Redesigning a minibinder against a Vagococcus cupin domain-containing protein

Target, a cupin domain-containing protein from Vagococcus: MELFKEVDELKTKEQWINELNLEAHPEGGFYLRTEESKETMTRNNKTRKLYTSIYFVLTEESPSHFHQLTADEIWYYHDGEPLTVHCIYEDGSYEAVKIGKNTEQGERLHFNVPAGTIFGSTVDNDYSLVSCVVVPGFEFTDFKLFSQGELLKDFPQHEDIIKRLAFESIDTI

Starting minibinder: DAEEEINELYEEMEKILRAASEGNFSEEEFEKLQQKFKEKAEEIIEDDDDDDDDDAEEFLELLRQMAFMLRYRAKYFLKKQQ

Backbone model:
Amino acid sequence: MELFKEVDELKTKEQWINELNLEAHPEGGFYLRTEESKETMTRNNKTRKLYTSIYFVLTEESPSHFHQLTADEIWYYHDGEPLTVHCIYEDGSYEAVKIGKNTEQGERLHFNVPAGTIFGSTVDNDYSLVSCVVVPGFEFTDFKLFSQGELLKDFPQHEDIIKRLAFESIDTI
Amino acid sequence: DAEEEINELYEEMEKILRAASEGNFSEEEFEKLQQKFKEKAEEIIEDDDDDDDDDAEEFLELLRQMAFMLRYRAKYFLKKQQ
Repeated sequence: MELFKEVDELKTKEQWINELNLEAHPEGGFYLRTEESKETMTRNNKTRKLYTSIYFVLTEESPSHFHQLTADEIWYYHDGEPLTVHCIYEDGSYEAVKIGKNTEQGERLHFNVPAGTIFGSTVDNDYSLVSCVVVPGFEFTDFKLFSQGELLKDFPQHEDIIKRLAFESIDTI
Repeated sequence: DAEEEINELYEEMEKILRAASEGNFSEEEFEKLQQKFKEKAEEIIEDDDDDDDDDAEEFLELLRQMAFMLRYRAKYFLKKQQ
């Protein structure tokens, strides 16, 4: 019987943050870049690593807001509560994908967010620990954040999730 | 090079947020970086009578996003300290 052993292995979000040396992510949550390729490629006259990978802790109070990358981002579940990735695809369709260990309930162990997708993530309780692999590797110049107004102009049919996950305004200082 | 300059500014933001994660949020360093974003944006606007308005607008957008994200995350750490 391994009941006590399983309880002893449960970690809090603070334990994960400390043990993995996670840092505040500019968008939200806590992360650390742990892997990047030694090789590079050229894409649109810009040099990129072939991939980058982070650990990412997202919490109930610190979601990932709607943003877009020019690269694929693959989310891999590790521990904690399930995480929902909310996608508005280039064709305007919406999908909510639950990432977690309860595969009988339709949760997925990993999920690829294709380049050009507008996406964010939520955790309903406590935290979720994932890894995110970006292909080609992440550079901030590949990243775009959105206001509610910007998204509602193009996707009025998704008003509820846009109001939830997009900042009302993105003002300069 | 515009991309290199953006990446350097992003690294400065990462340093502030890393320090904050360790309990060492510096309001002084936060204000210095916000001023740096503002001064760079003003410099781009003053020089932007050239032929490539799209590149200048993209650079300004990236600066605006960084300034916003830093302010957003600073609110989190100031609230947590209370």

Nothing here was measured at the bench: the structures and all effects on binding are computed predictions.

1. The first design changed Met69 to Val and Tyr76 to Met, both on helix 3 of the starting binder, its parent. Met69 had rested against target Pro26, Phe140 and Phe143, and Tyr76 against target Phe30. Predicted affinity decreased sharply, and the edits were dropped. The binder could no longer be placed reliably on the target. Valine may be too short to span the surface that methionine covered, though losing the tyrosine ring could also matter.

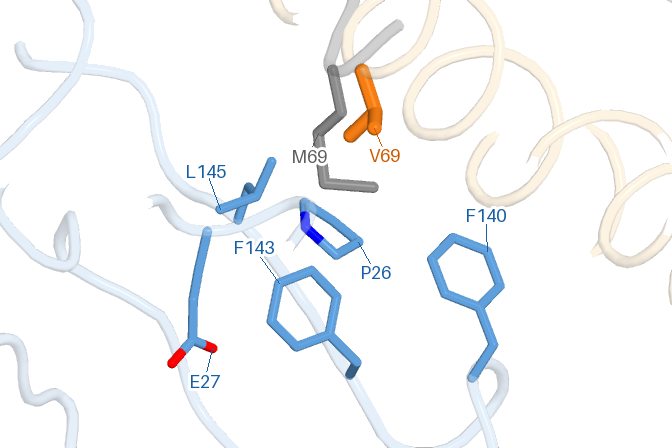
Binder Met69 to Val, with the old side chain in gray, the new one in orange, and target Pro26, Glu27, Phe140, Phe143 and Leu145 in blue. Here and below, any dashes link polar atoms that lie close in one sampled model; some don't hold up in repeat predictions, and the text doesn't count them.

2. On helix 3, Leu62 to Ser replaced a residue touching target Phe140 and Thr141, and Tyr72 to Arg replaced one touching target Glu27, His65 and Phe167. The pair was predicted to be helpful, and this design became the parent. Ser62 still met Phe140, while Arg72 stayed against Phe167 and hydrogen-bonded to the backbone of Glu27. Binder Asn7 also gained hydrogen bonds to the backbone of target Phe140 and Thr141. Arginine plausibly suits a site with both an aromatic ring and an acidic residue, but neither edit was tested alone.

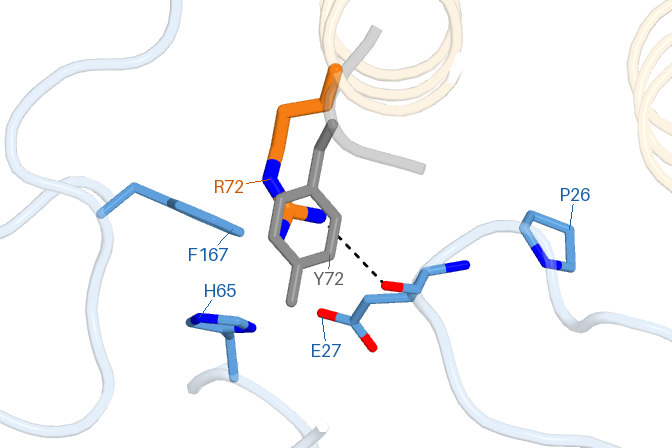
Binder Tyr72 to Arg beside target Pro26, Glu27, His65 and Phe167.

3. Helix 1 received Tyr10 to Glu, Glu14 to Phe and Arg18 to Leu. Tyr10 had contacted target Pro26, Phe138 and Phe140, Glu14 had hydrogen-bonded to target Tyr31, and Arg18 had formed a salt bridge with target Glu23. This design was expected to be a much weaker binder, so the parent stayed. Glu10 reached only Phe140, Phe14 lay against Pro26 and Tyr31, and Leu18 touched Glu23 without pairing its charge. The new nonpolar contacts probably could not repay the lost polar bonds and a charge placed beside hydrophobic residues.

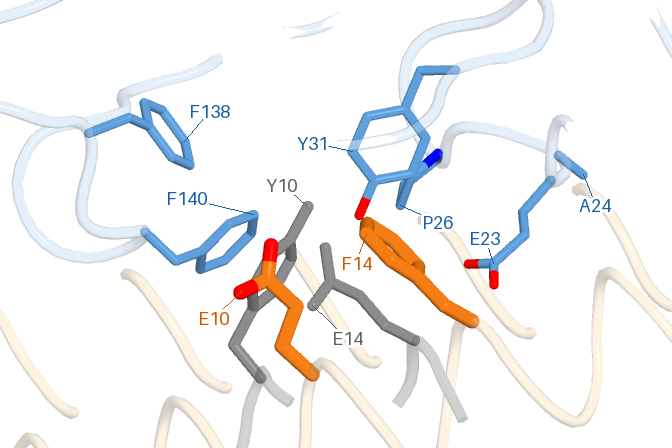
Binder Tyr10 to Glu and Glu14 to Phe near target Pro26, Tyr31, Phe138 and Phe140.

4. Next came Asn7 to Ser, Arg18 to Tyr and Gln65 to Glu. Asn7 had bonded to the target backbone at Phe140 and Thr141, Gln65 had done so at Phe143 and Leu145, and Arg18 had paired with target Glu23. The combination was predicted to be very harmful and was discarded. No dependable binding arrangement emerged, perhaps because several polar anchors were disturbed at once.

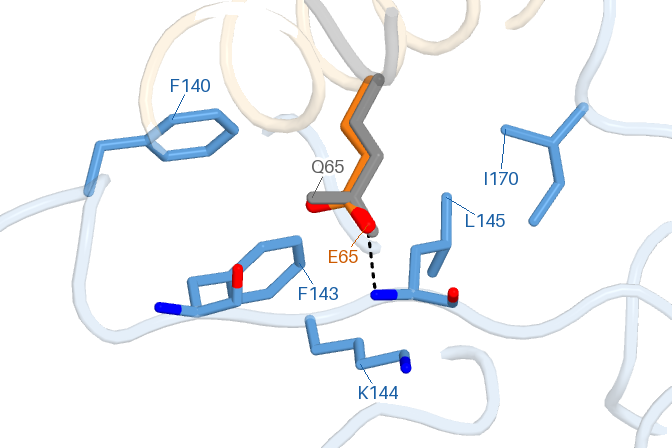
Binder Gln65 to Glu with target Phe140, Phe143, Lys144 and Leu145.

5. This design combined Glu3 to Gln, Phe59 to Asp and Met69 to Leu. Glu3, on helix 1, had touched target Lys46 and Thr141 and formed a salt bridge with target Arg48. On helix 3, Phe59 had no lasting target contact, while Met69 met target Pro26, Phe140 and Leu145. Predicted affinity increased, and all three edits passed into the new parent. Gln3 gave up the salt bridge but hydrogen-bonded to Lys46, Asp59 still had no regular partner, and Leu69 sat against target Glu27, Phe140 and Leu145. Leucine may fill this largely nonpolar site with less flexibility than methionine, although its share of the gain is unknown.

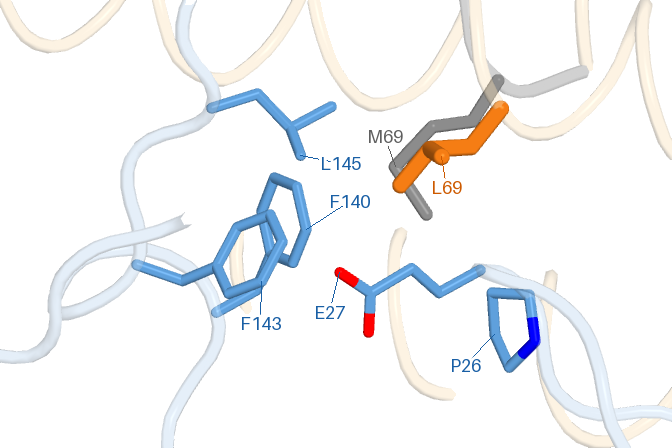
Binder Met69 to Leu among target Pro26, Glu27, Phe140, Phe143 and Leu145.

6. Phe68 to Leu and Leu69 to Met altered neighbors on helix 3. Phe68 had lain against target Leu145, Phe167 and Ile170, and Leu69 against target Glu27, Phe140 and Leu145. A far weaker binder was predicted, and the parent was kept. The modelled complex was too uncertain to read. Since methionine at 69 had been workable earlier, the missing aromatic ring is the likelier cause.

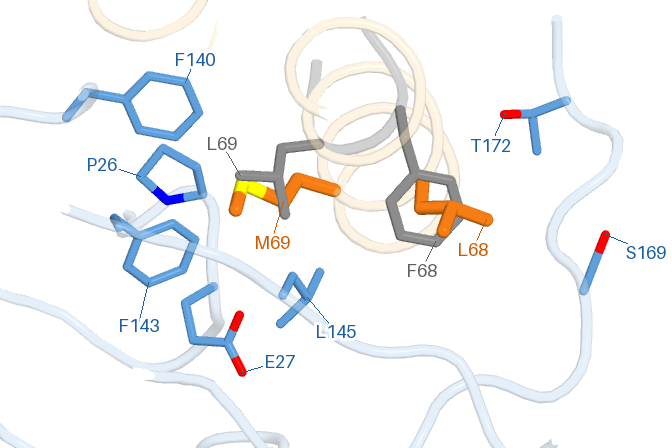
Binder Leu69 to Met and Phe68 to Leu near target Pro26, Glu27, Phe140, Phe143 and Leu145.

7. Leu70 to Ile and Ala74 to Thr changed two helix 3 residues that made no consistent contact with the target. Predicted affinity fell steeply, and neither edit was retained. The new residues made none either, but binder Glu14 lost a salt bridge to target Arg33, and binder Ser21 lost a hydrogen bond to the backbone of target Ala24. Isoleucine and threonine branch close to the backbone, which may unsettle the helix or its fit within the binder.

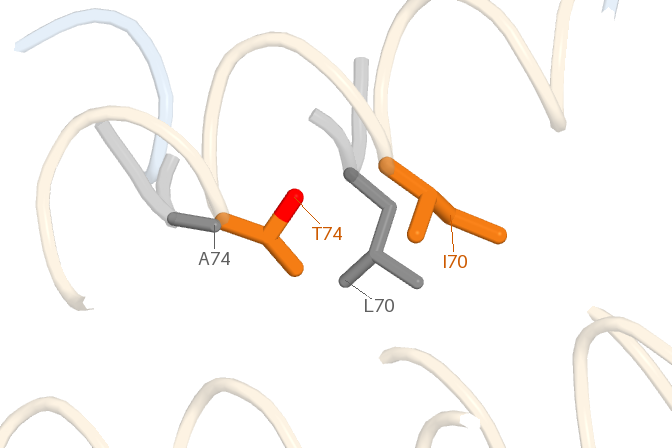
Binder Leu70 to Ile and Ala74 to Thr, with no target residue near enough to draw.

8. Ala67 to Ser was paired with Leu70 to Ile. Ala67 had only grazed target Ile173, and Leu70 lay outside the interface. These edits were predicted to be harmful and were set aside. Contacts at both positions stayed much the same, although distant binder Gln3 lost its hydrogen bond to target Lys46. The local contacts do not explain the result.

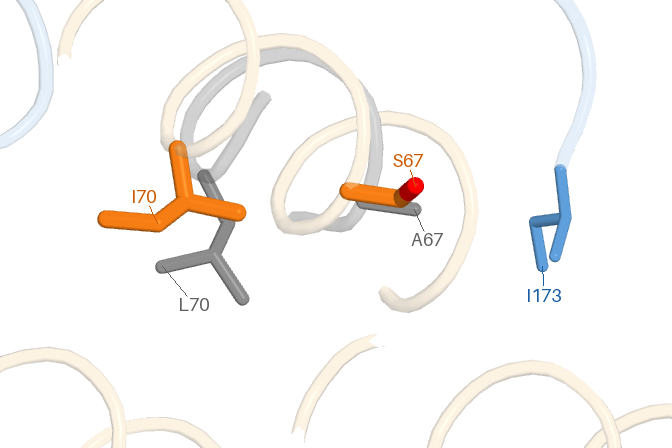
Binder Ala67 to Ser and Leu70 to Ile with target Ile173.

9. The edits here were Asn7 to His, Gln65 to Asn and Arg72 to Met. Each old residue had hydrogen-bonded to the target backbone: Asn7 at Phe140 and Thr141, Gln65 at Phe143 and Leu145, and Arg72 at Glu27. Predicted affinity decreased, leaving the parent in place. All those bonds disappeared. His7 bonded to target Glu139 instead, Asn65 still touched target Phe140 and Leu145, and Met72 kept target Phe167. Asparagine carries the same amide as glutamine, so its lost bonds suggest that reach matters at position 65.

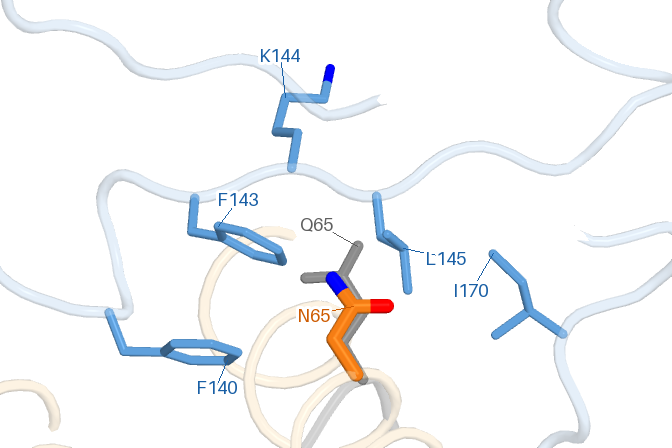
Binder Gln65 to Asn beside target Phe140, Phe143, Lys144 and Leu145.

10. Leu70 to Ile was tried with Arg73 to Asn. Leu70 had no regular target partner, whereas Arg73 had touched target Pro26 and bonded to the backbone of target His25. The design was expected to bind much more weakly and was not kept. Asn73 bonded to the backbone of Pro26 instead, and binder Glu14 lost its salt bridge to target Arg33. The shorter side chain may serve this loop poorly, but every design containing Ile70 lost ground, so the blame is uncertain.

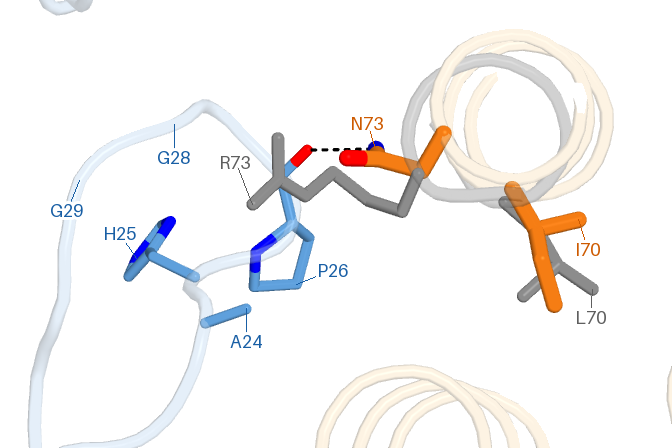
Binder Arg73 to Asn and Leu70 to Ile with target Ala24, His25, Pro26, Gly28 and Gly29.

11. Helix 1 took Asn7 to Tyr, Tyr10 to Leu and Lys15 to Ala. Asn7 had bonded to target Phe140 and Thr141, Tyr10 had spanned target Pro26, Phe138 and Phe140, and Lys15 had no persistent contact. The set was predicted to be harmful, and the parent stood. Tyr7 touched Phe140 and Thr141 without hydrogen bonds, and Leu10 met only Phe140. Added bulk at 7 apparently made up for neither the amide nor the broad ring at 10.

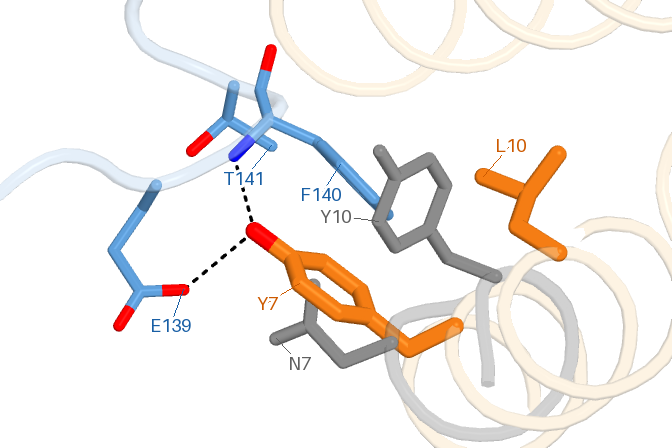
Binder Asn7 to Tyr and Tyr10 to Leu near target Glu139, Phe140 and Thr141, with the old binder overlaid on the new pose.

12. Phe37 to Arg, on helix 2, accompanied Gln65 to Met. Phe37 had just brushed target Ile173, while Gln65 had bonded to the backbone of target Phe143 and Leu145. A large decrease in predicted affinity ruled the design out. Arg37 found no stable partner, and Met65 lay along target Phe143, Lys144 and Leu145 without hydrogen bonds. The target backbone probably needs a polar partner here, though a charge at 37 might also disturb the binder's fold.

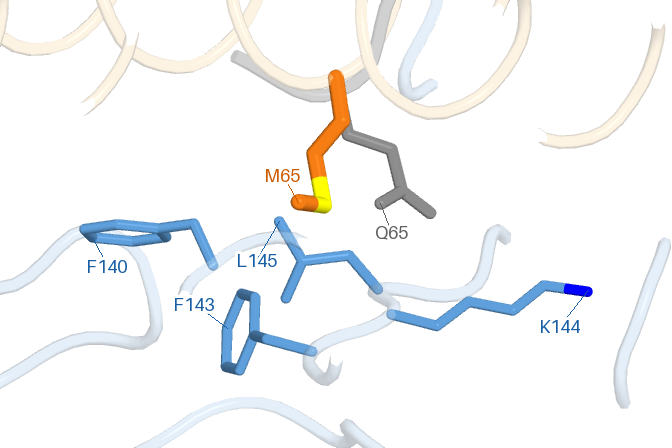
Binder Gln65 to Met with target Phe140, Phe143, Lys144 and Leu145.

13. Tyr10 to Phe, Glu14 to Asp and Phe68 to Leu each trimmed a side chain. Tyr10 had touched target Pro26, Phe138 and Phe140, Glu14 had bonded to target Tyr31 and Arg33, and Phe68 had covered target Leu145, Phe167 and Ile170. Together they were predicted to be strongly harmful, and none was carried forward. As in design 6, which also had Leu68, the binder found no convincing position. That again points to the ring at 68, without clearing the other edits.

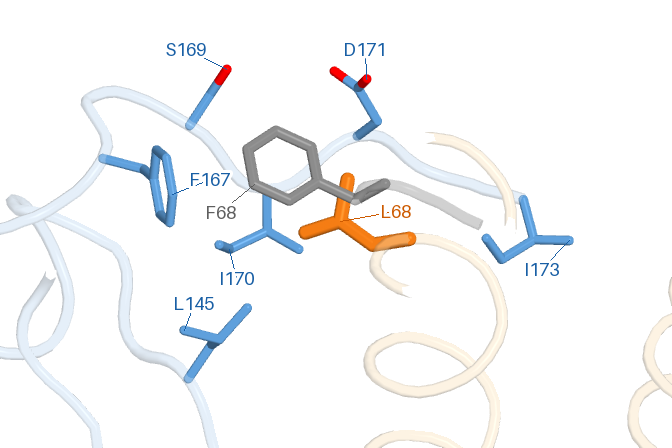
Binder Phe68 to Leu near target Leu145, Phe167 and Ile170.

14. Three helix 3 arginines were replaced: Arg64 to Glu, Arg71 to Ile and Arg72 to Met. Arg64 had contacted target Thr172 and Ile173, Arg71 had skimmed target Asp171 and Thr172, and Arg72 had engaged target Glu27 and Phe167. Predicted affinity decreased greatly, so the parent remained. Glu64 touched Ile173 and bonded to Thr172 through its own backbone, Ile71 grazed Thr172, and Met72 kept only Phe167. Removing positive charge near the target's acidic Glu27 and Asp171 may have been costly.

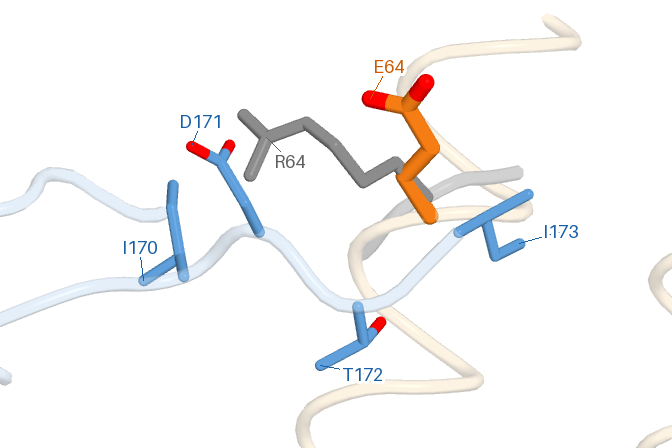
Binder Arg64 to Glu beside target Ile170, Asp171, Thr172 and Ile173.

15. Phe68 to Met, Arg73 to Lys and Phe77 to Ser ran along one face of helix 3. Phe68 had met target Leu145, Phe167 and Ile170, Arg73 target His25 and Pro26, and Phe77 target Ala24. Expected to be a far weaker binder, the design was dropped. Its placement was unreliable, so new contacts could not be assigned. Losing two rings and arginine's hydrogen-bonding head probably removed too much of this face.

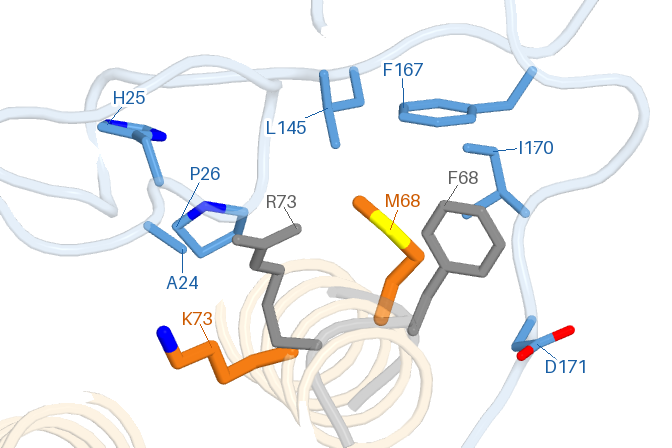
Binder Phe68 to Met and Arg73 to Lys with target His25, Pro26, Leu145, Phe167 and Ile170.

16. Ile6 to Asp joined Phe68 to Met and Arg71 to Ile. Ile6 had rested on target Thr141, Phe68 on target Leu145, Phe167 and Ile170, and Arg71 lightly on target Asp171 and Thr172. The edits were predicted to be very harmful, and the parent was retained. No trustworthy complex resulted, as with every design lacking Phe68, although swapping a nonpolar contact for a charge at 6 may have contributed.

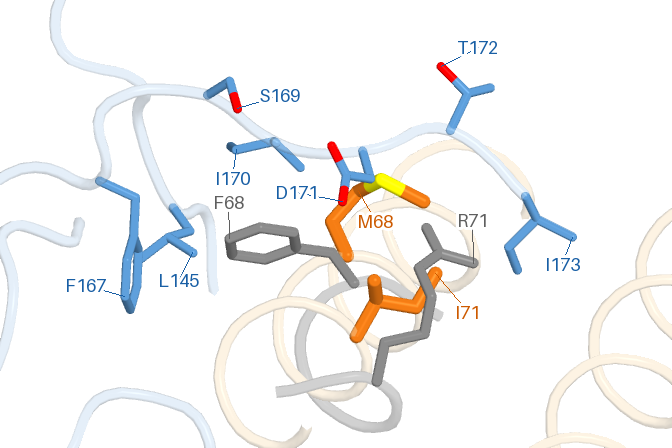
Binder Phe68 to Met and Arg71 to Ile near target Leu145, Phe167, Ile170, Asp171 and Thr172.

The best design overall was design 5, which carried Glu3 to Gln, Phe59 to Asp, Leu62 to Ser, Met69 to Leu and Tyr72 to Arg. It was expected to be a stronger binder than the start, and its interface was modelled with confidence.

Final sequence: DAQEEINELYEEMEKILRAASEGNFSEEEFEKLQQKFKEKAEEIIEDDDDDDDDDAEEDLESLRQMAFLLRRRAKYFLKKQQ

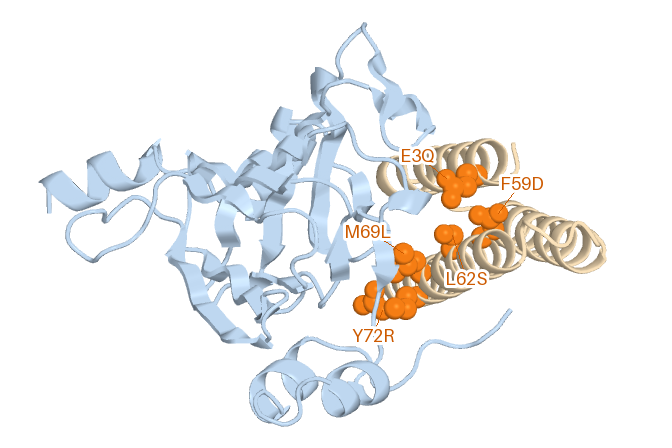
The whole final complex, with the target in pale blue, the binder in pale orange and the side chains that differ from the start as orange spheres.

The predictions favor a binder whose helices 1 and 3 cover the target's nonpolar surface. That means an aromatic ring at 68 against target Leu145, Phe167 and Ile170, leucine at 69 against target Phe140 and Leu145, and tyrosine at 10 across target Pro26, Phe138 and Phe140.

Around this center, they favor polar side chains that reach the target backbone: Asn7 to Phe140 and Thr141, Gln65 to Phe143 and Leu145, Arg72 to Glu27, and Arg73 to His25. Binder Glu14 and Arg18 add salt bridges to target Arg33 and Glu23. Because edits always came in groups, each preference is an inference. The predictions argue against replacing the ring at 68 with leucine or methionine, shortening the polar anchors or making them nonpolar, stripping arginines from helix 3, and placing side chains that branch near the backbone at 70 and 74, even though those positions lie outside the interface.